# Side-chain swaps in a nanobody against a VapC toxin

The target was a type II toxin-antitoxin system VapC family toxin from Cyanophyceae.

Target sequence: MSYLLDTDICIYWLKNREPFRTKVFQIGWQYIAISQITVAELYYGAYNSNPDHVESNLERVEGFIKSIEVLQLNQSVLHEFGQLKSWLRKQGRVVADFDLLIASIVHKFSSSYKMVAFRTYAP

Starting nanobody, numbered sequentially: QVQLAESGGGLVQPGGSLRLSCSASGGDINNMYVGWYRQAPGKQRELVASIIGGTGGITNYADSVKGRFTISRDNVEKRVYLEMNNLKPEDTAVYYCNANRGRDEYWGQGTQVTVSS

Predicted structure:
């Protein structure tokens, strides 16, 4: 089983926080992926950190994203996003675009990946 | 083609130390998630330590080696090391370097570590 990690999980792991660090060790690196949206959010987090640590945080993020599988916002995902957003708008619902893009990735890759959120690993 | 090479194995007395090294050809080990596995005769291969790609990498250890083993990388020399201290007879195994670049997985040939009086 392969797992798609959300941004909060990645942030806690990059900060060397338990229990997620142990769970990734047990799952195996080849079974773990992140979305391209998470990559963008990790870069934002690095640039928004303490100015004294921006460069080191960028290096940490770069090493992380280069070593992990990154699920791209391909054309199929973008079509799914448009369809989902249109459907929700017709239902009178507003959902943040980043959440809808992540949901579109999850939907298009759901046969290969299980979504892992912070609440799954936290008490 | 990425190929991994291990070195540094050998025979050592209990309480001794060894340093294993892993390098890659055909790829950049600096961009890989690297793990050291070991397999003792008649046992399943087990992950003993791992390190994330890039500088300042995050490490993890099996409970049986915490405090005795240290995994590290040298990004200039493009090597990953396993420093093994206070070695015990139960650490006797073939040690393998394993590297992942996303879903692409690579294995070394292994290096023997023997801890014996």
């Amino acid at each position: 089983m392969s797992y798609l990690l959300d941004t909060d999980i990645c942030i806690y792991w990059l900060k060397n926080r338990e229990p997620f660090r142990t769970k990734v060790f047990q799952i195996g690196w080849q079974y773990i992926a992140i979305s391209q949206i998470t990559v963008a959010e990790l870069y934002y987090g690095a640039y928004n950190s303490n100015p004294d640590h921006v460069e080191s945080n960028l290096e940490r993020v770069e090493g992380f994203i280069k070593s992990i599988e990154v699920l791209q916002l391909n054309q199929s995902v973008l079509h799914e996003f448009g369809q989902l957003k249109s459907w929700l708008r017709k239902q009178g619902r507003v959902v943040a675009d980043f959440d809808l893009l992540i949901a579109s990735i999850v939907h298009k890759f759901s046969s290969s990946y299980k979504m892992v959120a912070f609440r799954t690993y936290a008490p | 083609q990425v190929q991994l090479a291990e070195s540094g194995g050998g025979l050592v007395q209990p309480g001794g130390s060894l340093r294993l090294s892993c390098s890659a050809s055909g790829g950049d080990i600096n961009n890989m998630y690297v793990g050291w596995y070991r397999q003792a005769p008649g046992k399943q291969r087990e992950l003993v330590a791992s390190i994330i790609g890039g500088t300042g990498g995050i490490t993890n250890y099996a409970d049986s080696v915490k405090g005795r083993f240290t995994i590290s990388r040298d990004n200039v020399e493009k090597r990953v090391y396993l420093e093994m201290n206070n070695l015990k007879p139960e650490d006797t195994a073939v040690y393998y370097c394993n590297a992942n670049r996303g879903r692409d997985e690579y294995w070394g040939q292994g290096t023997q570590v023997t801890v014996s009086s």

All structures and binding effects were computed rather than measured.

## Tyr33→Arg + Ser50→Leu

The starting nanobody was the first parent, the design to beat. Its Tyr33, in CDR1, packed against target Trp29, while Ser50, in CDR2, grazed target Phe25. The mutant looked like a far worse binder than the parent in the prediction and was dropped. No reliable pose emerged. Losing an aromatic partner for Trp29 or crowding Phe25 could each have been responsible.

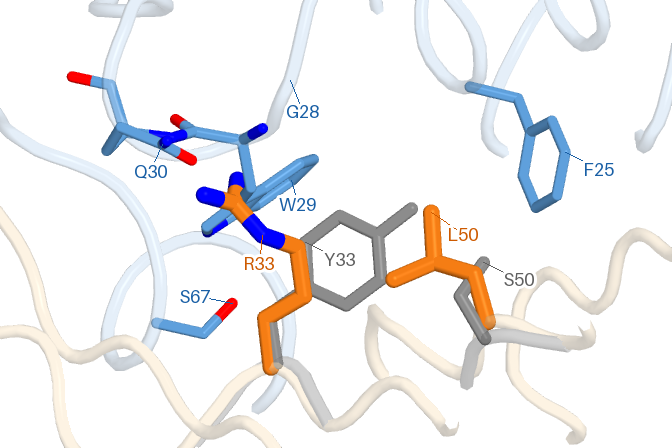
Tyr33→Arg + Ser50→Leu overlaid on the parent's pose near target Phe25 and Trp29, with old side chains gray, new ones orange and target residues blue. In every panel, a dashed line is a polar contact in that particular model; only those that persist from model to model count as bonds in the text.

## Gly54→Thr

Gly54, in CDR2, lightly touched target Gly63. The swap was predicted to reduce affinity, and the parent stayed. The mutant could not be placed with confidence; a branched residue may have restricted a turn that needed glycine's flexibility.

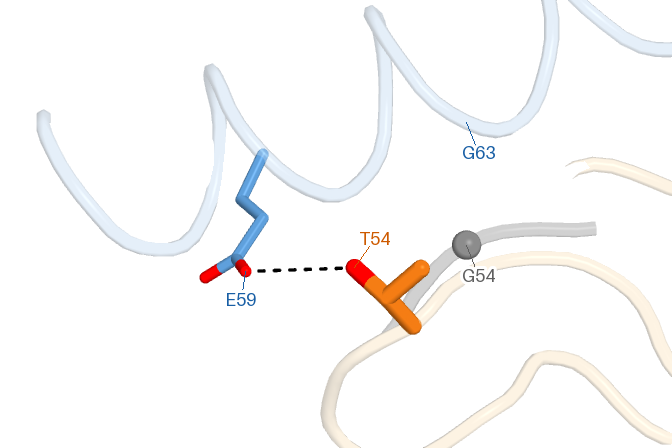
Gly54→Thr near target Glu59 and Gly63.

## Tyr33→Arg + Thr59→Asp

Tyr33 lay against target Trp29, and CDR2's Thr59 brushed target Asn16 and Arg21. This mutant was expected to associate less readily than the parent and was set aside. Its pose was uncertain. Arg33 had now appeared in two weaker mutants, suggesting that charge suited this site poorly, though it was never tested alone.

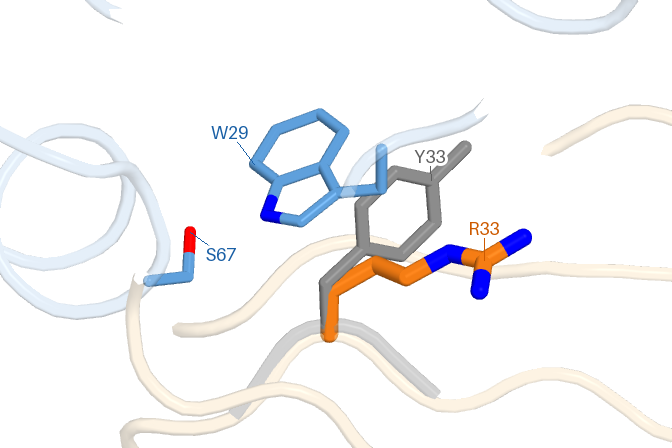
Tyr33→Arg beside target Trp29 and Ser67.

## Gly53→Lys

Gly53, in CDR2, skimmed target Gly63, Phe64 and Ser67. The mutant showed much poorer predicted binding and was discarded. It had no dependable pose, perhaps because a long, charged side chain could not fit so close to the target's helix.

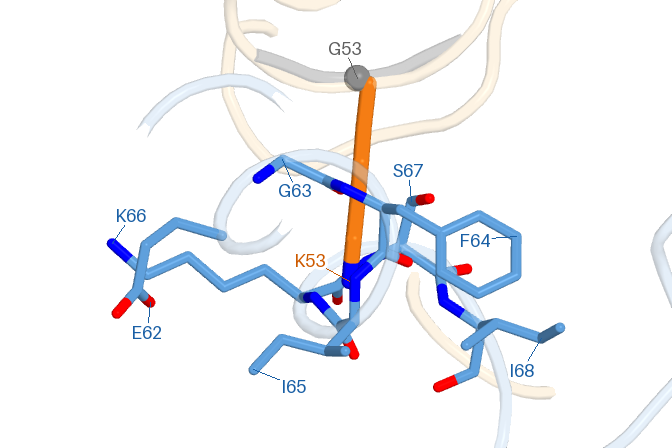
Gly53→Lys overlaid on the parent's pose near target Gly63, Phe64 and Ser67.

## Ile52→Val + Asn100→Val

Ile52, in CDR2, packed against target Trp13 and Phe64, and Asn100, in CDR3, against target Trp29. After these swaps, the binder was predicted to gain affinity, and it became the parent. Val52 met Trp13 and Trp29, Val100 met Trp29 and target Gln30, and the binder's Ile58 also reached Trp13. Compact hydrophobic groups plausibly suited the tryptophans, but neither swap could be credited separately.

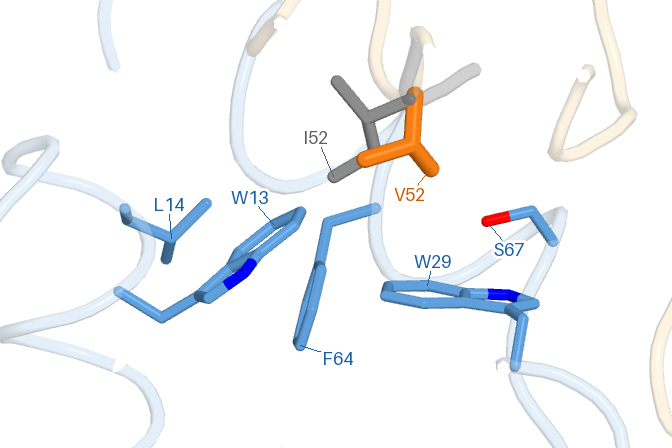
Ile52→Val among target Trp13, Trp29 and Phe64.

## Gly53→Ser

In this parent, Gly53 made only glancing contact with target Gly63 and Phe64. The mutant looked like a better binder in the model and was carried forward. Ser53 hydrogen-bonded to target Ser67 and the backbone of Gly63. Its small hydroxyl apparently found polar partners in a space too tight for lysine.

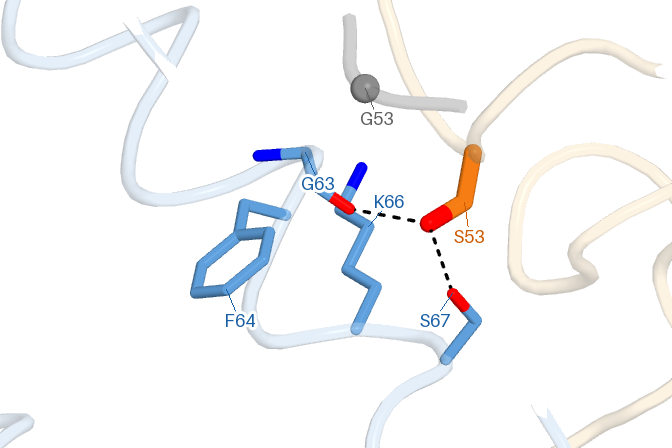
Gly53→Ser beside target Gly63 and Ser67.

## Ser53→Pro + Ile58→Ala

Ser53 held those hydrogen bonds, while CDR2's Ile58 rested on target Trp13 and Leu14. The pair was predicted to enhance affinity and gave the next parent.

The pose shifted. Pro53 packed against target Trp29 and Ser67, and Ala58 against target Phe25. The binder's Tyr33 gained target Val24 and Phe25, and its Asn31 gained Ser67. In exchange, binder Leu47 left Phe25, Val52 left Trp29, and Thr59 lost a backbone hydrogen bond to target Arg21. A stiffer loop and less bulk at position 58 may together have seated the binder better on the aromatic patch.

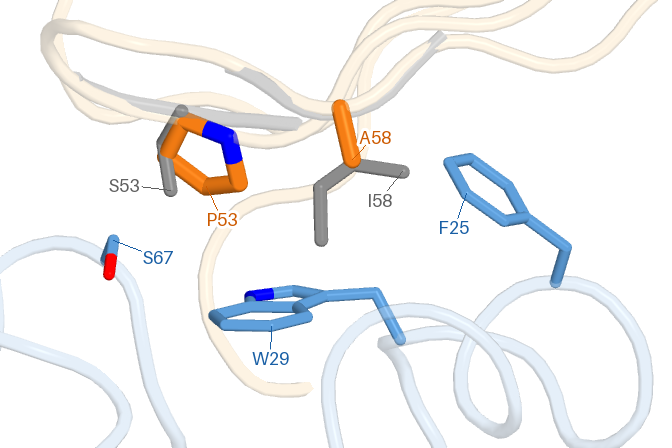
Ser53→Pro + Ile58→Ala near target Phe25, Trp29 and Ser67, with the old binder overlaid on the new pose.

## Gly102→Phe

Gly102, in CDR3, formed a backbone-to-backbone hydrogen bond with target Ser67. The mutant was expected to associate far less readily and was not kept. No credible pose was found. Such a bond needs the chains to approach closely, which a phenyl ring probably prevented.

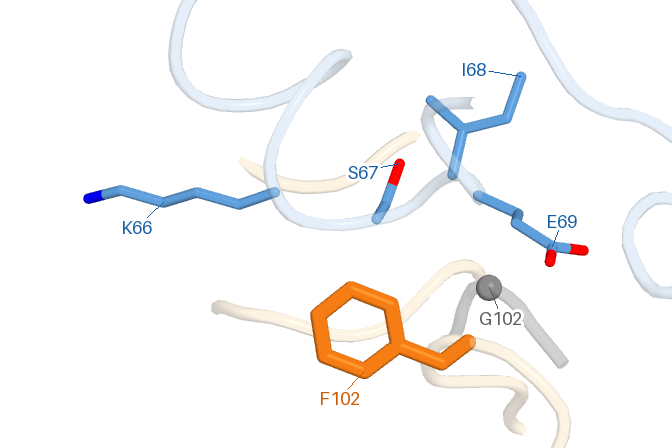
Gly102→Phe near target Lys66, Ser67 and Glu69.

## Asn31→Arg + Gly102→Asp

CDR1's Asn31 packed against target Lys66 and Ser67, and Gly102 bonded to the Ser67 backbone. Modelled binding was much poorer, so the parent stood. The pose was unresolved. Arg31 may have been repelled by Lys66, and Asp102 may have crowded the backbone or been repelled by target Glu69.

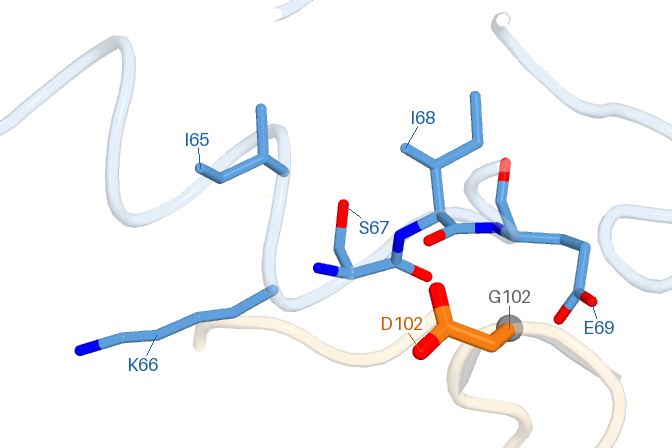
Gly102→Asp overlaid on the parent's pose near target Ser67 and Glu69.

## Tyr33→Asn + Ser50→Asn

Tyr33 now spanned target Val24, Phe25 and Trp29, and Ser50 packed against Phe25. These swaps brought a large predicted loss of affinity and were dropped. The model settled on no firm pose. Polar amides were probably poor partners for this hydrophobic patch.

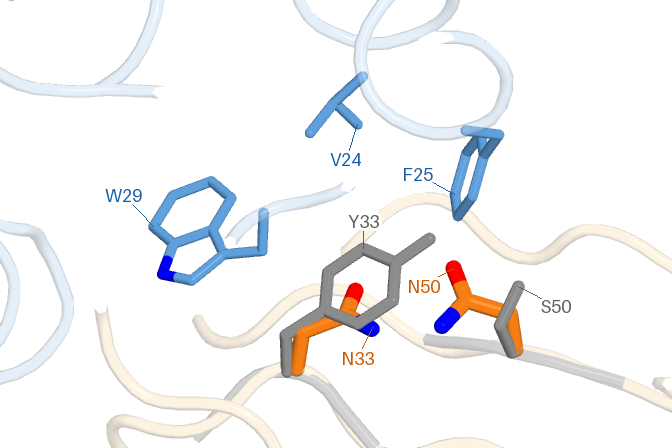
Tyr33→Asn + Ser50→Asn overlaid on the parent's pose near target Val24, Phe25 and Trp29.

## Tyr33→Ser

This swap altered only Tyr33, which covered target Val24, Phe25 and Trp29. The mutant looked like a far worse binder computationally and was discarded. It could not be positioned reliably. Serine retained a hydroxyl but no ring, suggesting that the ring's broad packing surface mattered.

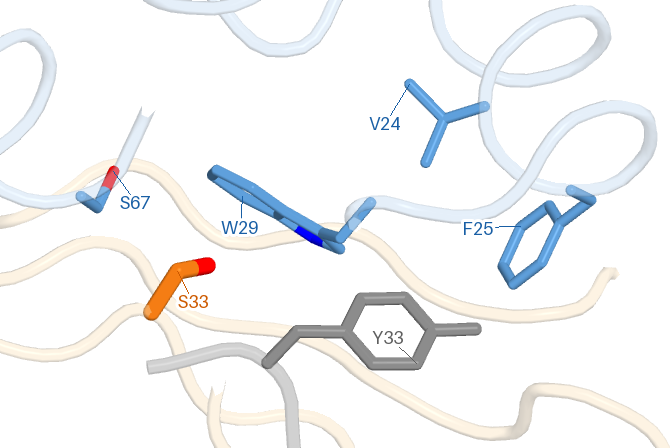
Tyr33→Ser facing target Val24, Phe25 and Trp29.

## Val52→Leu + Arg103→Asp

Val52 sat against target Trp13 and Phe25. CDR3's Arg103 packed against target Glu69 and Tyr113, hydrogen-bonding to the latter. The pair was predicted to reduce affinity sharply and was set aside. Its placement was uncertain. Asp103 would have put negative charge beside Glu69, although leucine's different shape could also have disturbed the aromatic packing.

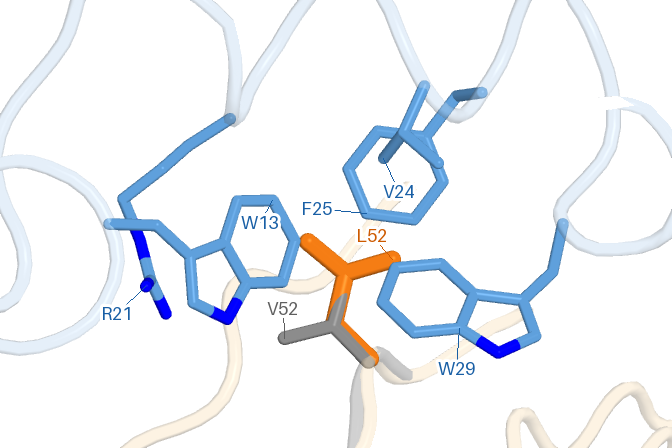
Val52→Leu overlaid on the parent's pose near target Trp13, Phe25 and Trp29.

## Ile51→Tyr + Arg101→Lys

CDR2's Ile51 grazed target Phe25, and CDR3's Arg101 grazed target Lys66 and Ser67. The mutant was expected to associate much less readily, leaving the parent in place.

Tyr51 made no steady contact, while Lys101 hydrogen-bonded to the Lys66 backbone. In a shifted pose, binder Val52, Thr55 and Ala58 gained contacts with target Trp29, Arg60 and Trp13, respectively. Binder Asn31, Tyr33 and Pro53 lost packing with target Ser67, Val24 and Trp29, respectively, which apparently outweighed the gains.

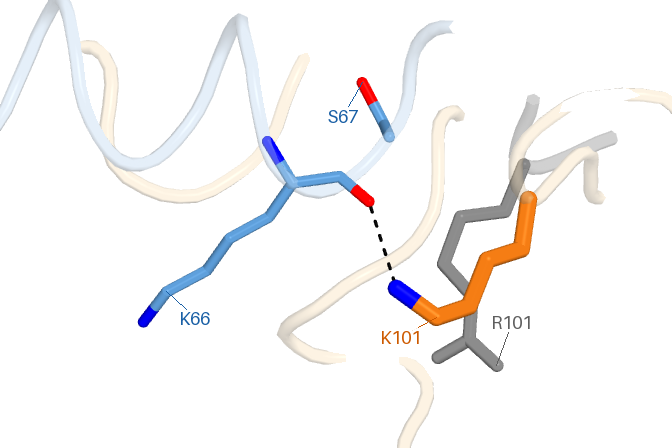
Arg101→Lys beside target Lys66 and Ser67.

## Tyr33→Trp

Tyr33 lay across target Val24, Phe25 and Trp29. The mutant showed far poorer predicted binding and was not retained. No trustworthy pose emerged. Aromatic character alone seemed insufficient, and the larger indole may not have fitted tyrosine's space.

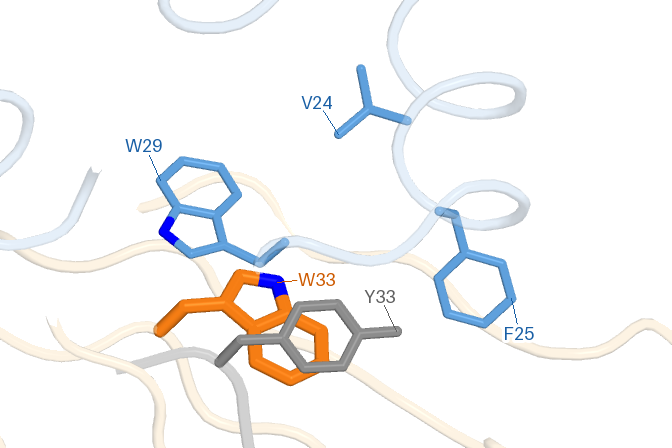
Tyr33→Trp facing target Val24, Phe25 and Trp29.

## Gly56→Gln + Thr59→Lys

The backbone of CDR2's Gly56 hydrogen-bonded to target Arg21, and Thr59 brushed target Phe25. After the swaps, predicted affinity fell steeply, and the parent stayed. Gln56 lost the bond and only skimmed target Asn16 and Arg60. Lys59 grazed Arg21 and Phe25, and binder Asn31 lost its packing on target Ser67. The missing bond or like charges near Arg21 could have contributed.

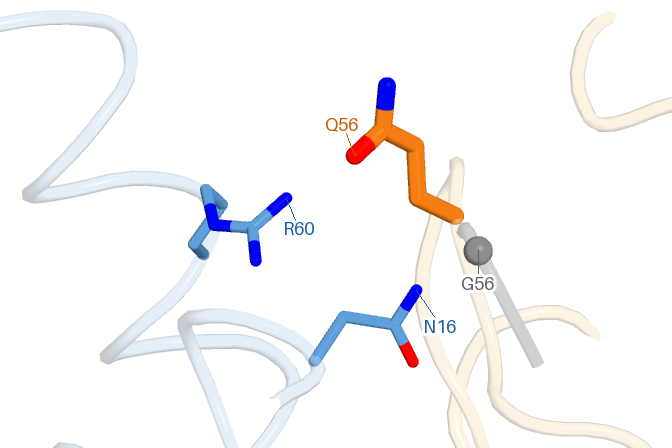
Gly56→Gln near target Asn16 and Arg60.

## Pro53→Gly

Pro53 packed against target Trp29 and Ser67. With the original glycine restored, the mutant looked like a far worse binder in the model and was dropped.

Gly53 merely brushed target Arg60, Gly63, Phe64 and Ser67. The pose moved, and binder Tyr33 and Val52 left target Phe25, while Leu47 regained it and Val52 regained Trp29. Binder Asn31 traded packing on Ser67 for a backbone hydrogen bond. This single swap showed that proline contributed in this parent, probably through packing and rigidity.

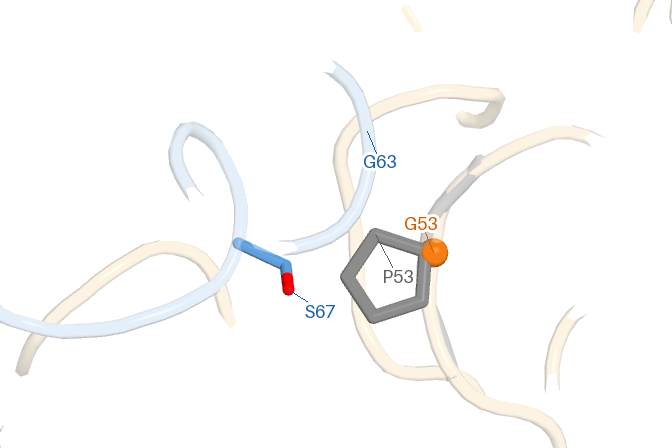
Pro53→Gly near target Gly63 and Ser67, with the old binder overlaid on the new pose.

## Pro53→Asp + Thr55→Ile

Pro53 rested on target Trp29 and Ser67, while CDR2's Thr55 lightly touched target Asn16 and Arg21. The pair was predicted to reduce affinity greatly and was discarded. No dependable pose was found. Charge at position 53 may again have been unwelcome, though Ile55's share was unknown.

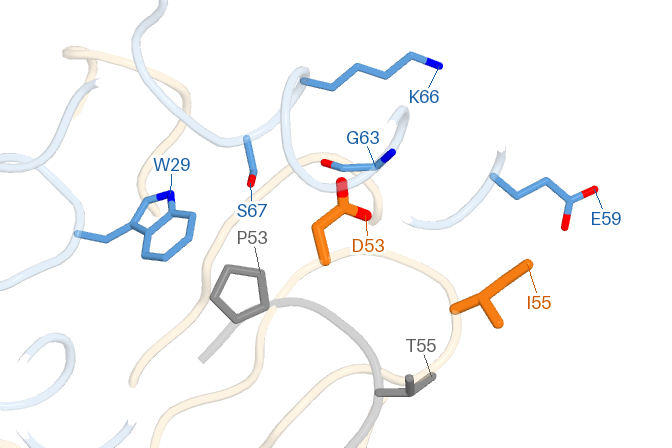
Pro53→Asp + Thr55→Ile near target Trp29, Gly63 and Ser67.

## Gly57→Asn + Thr59→Ile

CDR2's Gly57 grazed target Arg21, and Thr59 grazed target Phe25. The mutant was expected to associate far less readily and was not kept. Asn57 brushed target Asn16, and the Ile59 backbone hydrogen-bonded to Arg21. Binder Asn31 and Tyr33 lost packing on target Ser67 and Val24, respectively. These modest changes did not fully explain so large a drop.

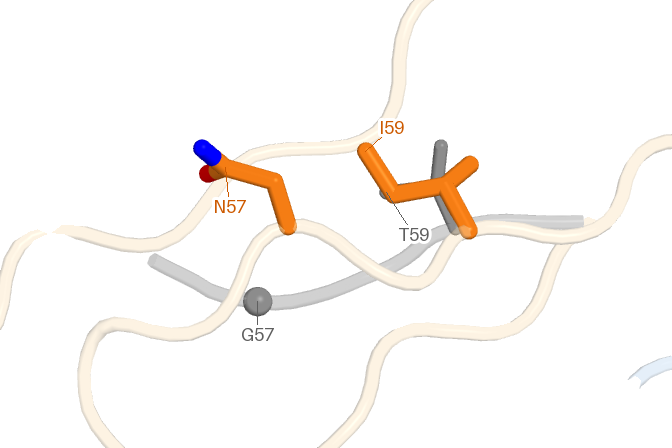
Gly57→Asn + Thr59→Ile with the old binder overlaid on the new pose and no target residue close enough to draw.

## The best design and what the target favored

The best design carried Ile52→Val + Gly53→Pro + Ile58→Ala + Asn100→Val. It was predicted to bind far better than the starting nanobody, with moderate confidence in its interface.

Final sequence: QVQLAESGGGLVQPGGSLRLSCSASGGDINNMYVGWYRQAPGKQRELVASIVPGTGGATNYADSVKGRFTISRDNVEKRVYLEMNNLKPEDTAVYYCNAVRGRDEYWGQGTQVTVSS

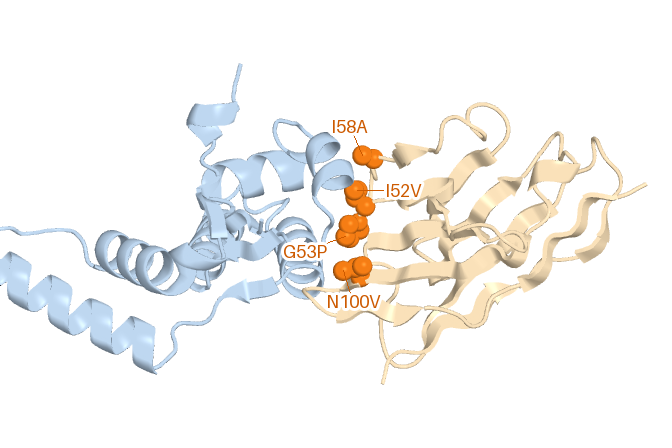
The whole final complex, with the target pale blue, the binder pale orange and side chains that differ from the start as orange spheres.

The predictions favored close packing on the target's Trp13, Val24, Phe25 and Trp29. Binder position 33 preferred tyrosine over both smaller serine and larger tryptophan. Around it sat compact residues: Ser50, Val52, Ala58 and Val100, each varied only alongside another swap, with framework Asn60 also against Phe25. Position 53 favored a small, uncharged side chain, with serine and proline each beating glycine.

At the polar rim, the predictions favored keeping binder Gly102 for its backbone bond to target Ser67, and more tentatively Gly56 for target Arg21, Asn31 for target Lys66 and Ser67, and Arg103 for target Glu69 and Tyr113. They argued against replacing Tyr33, putting bulk or charge at positions 53 and 102, enlarging the glycines at 54, 56 and 57, and placing like charges beside the target's own.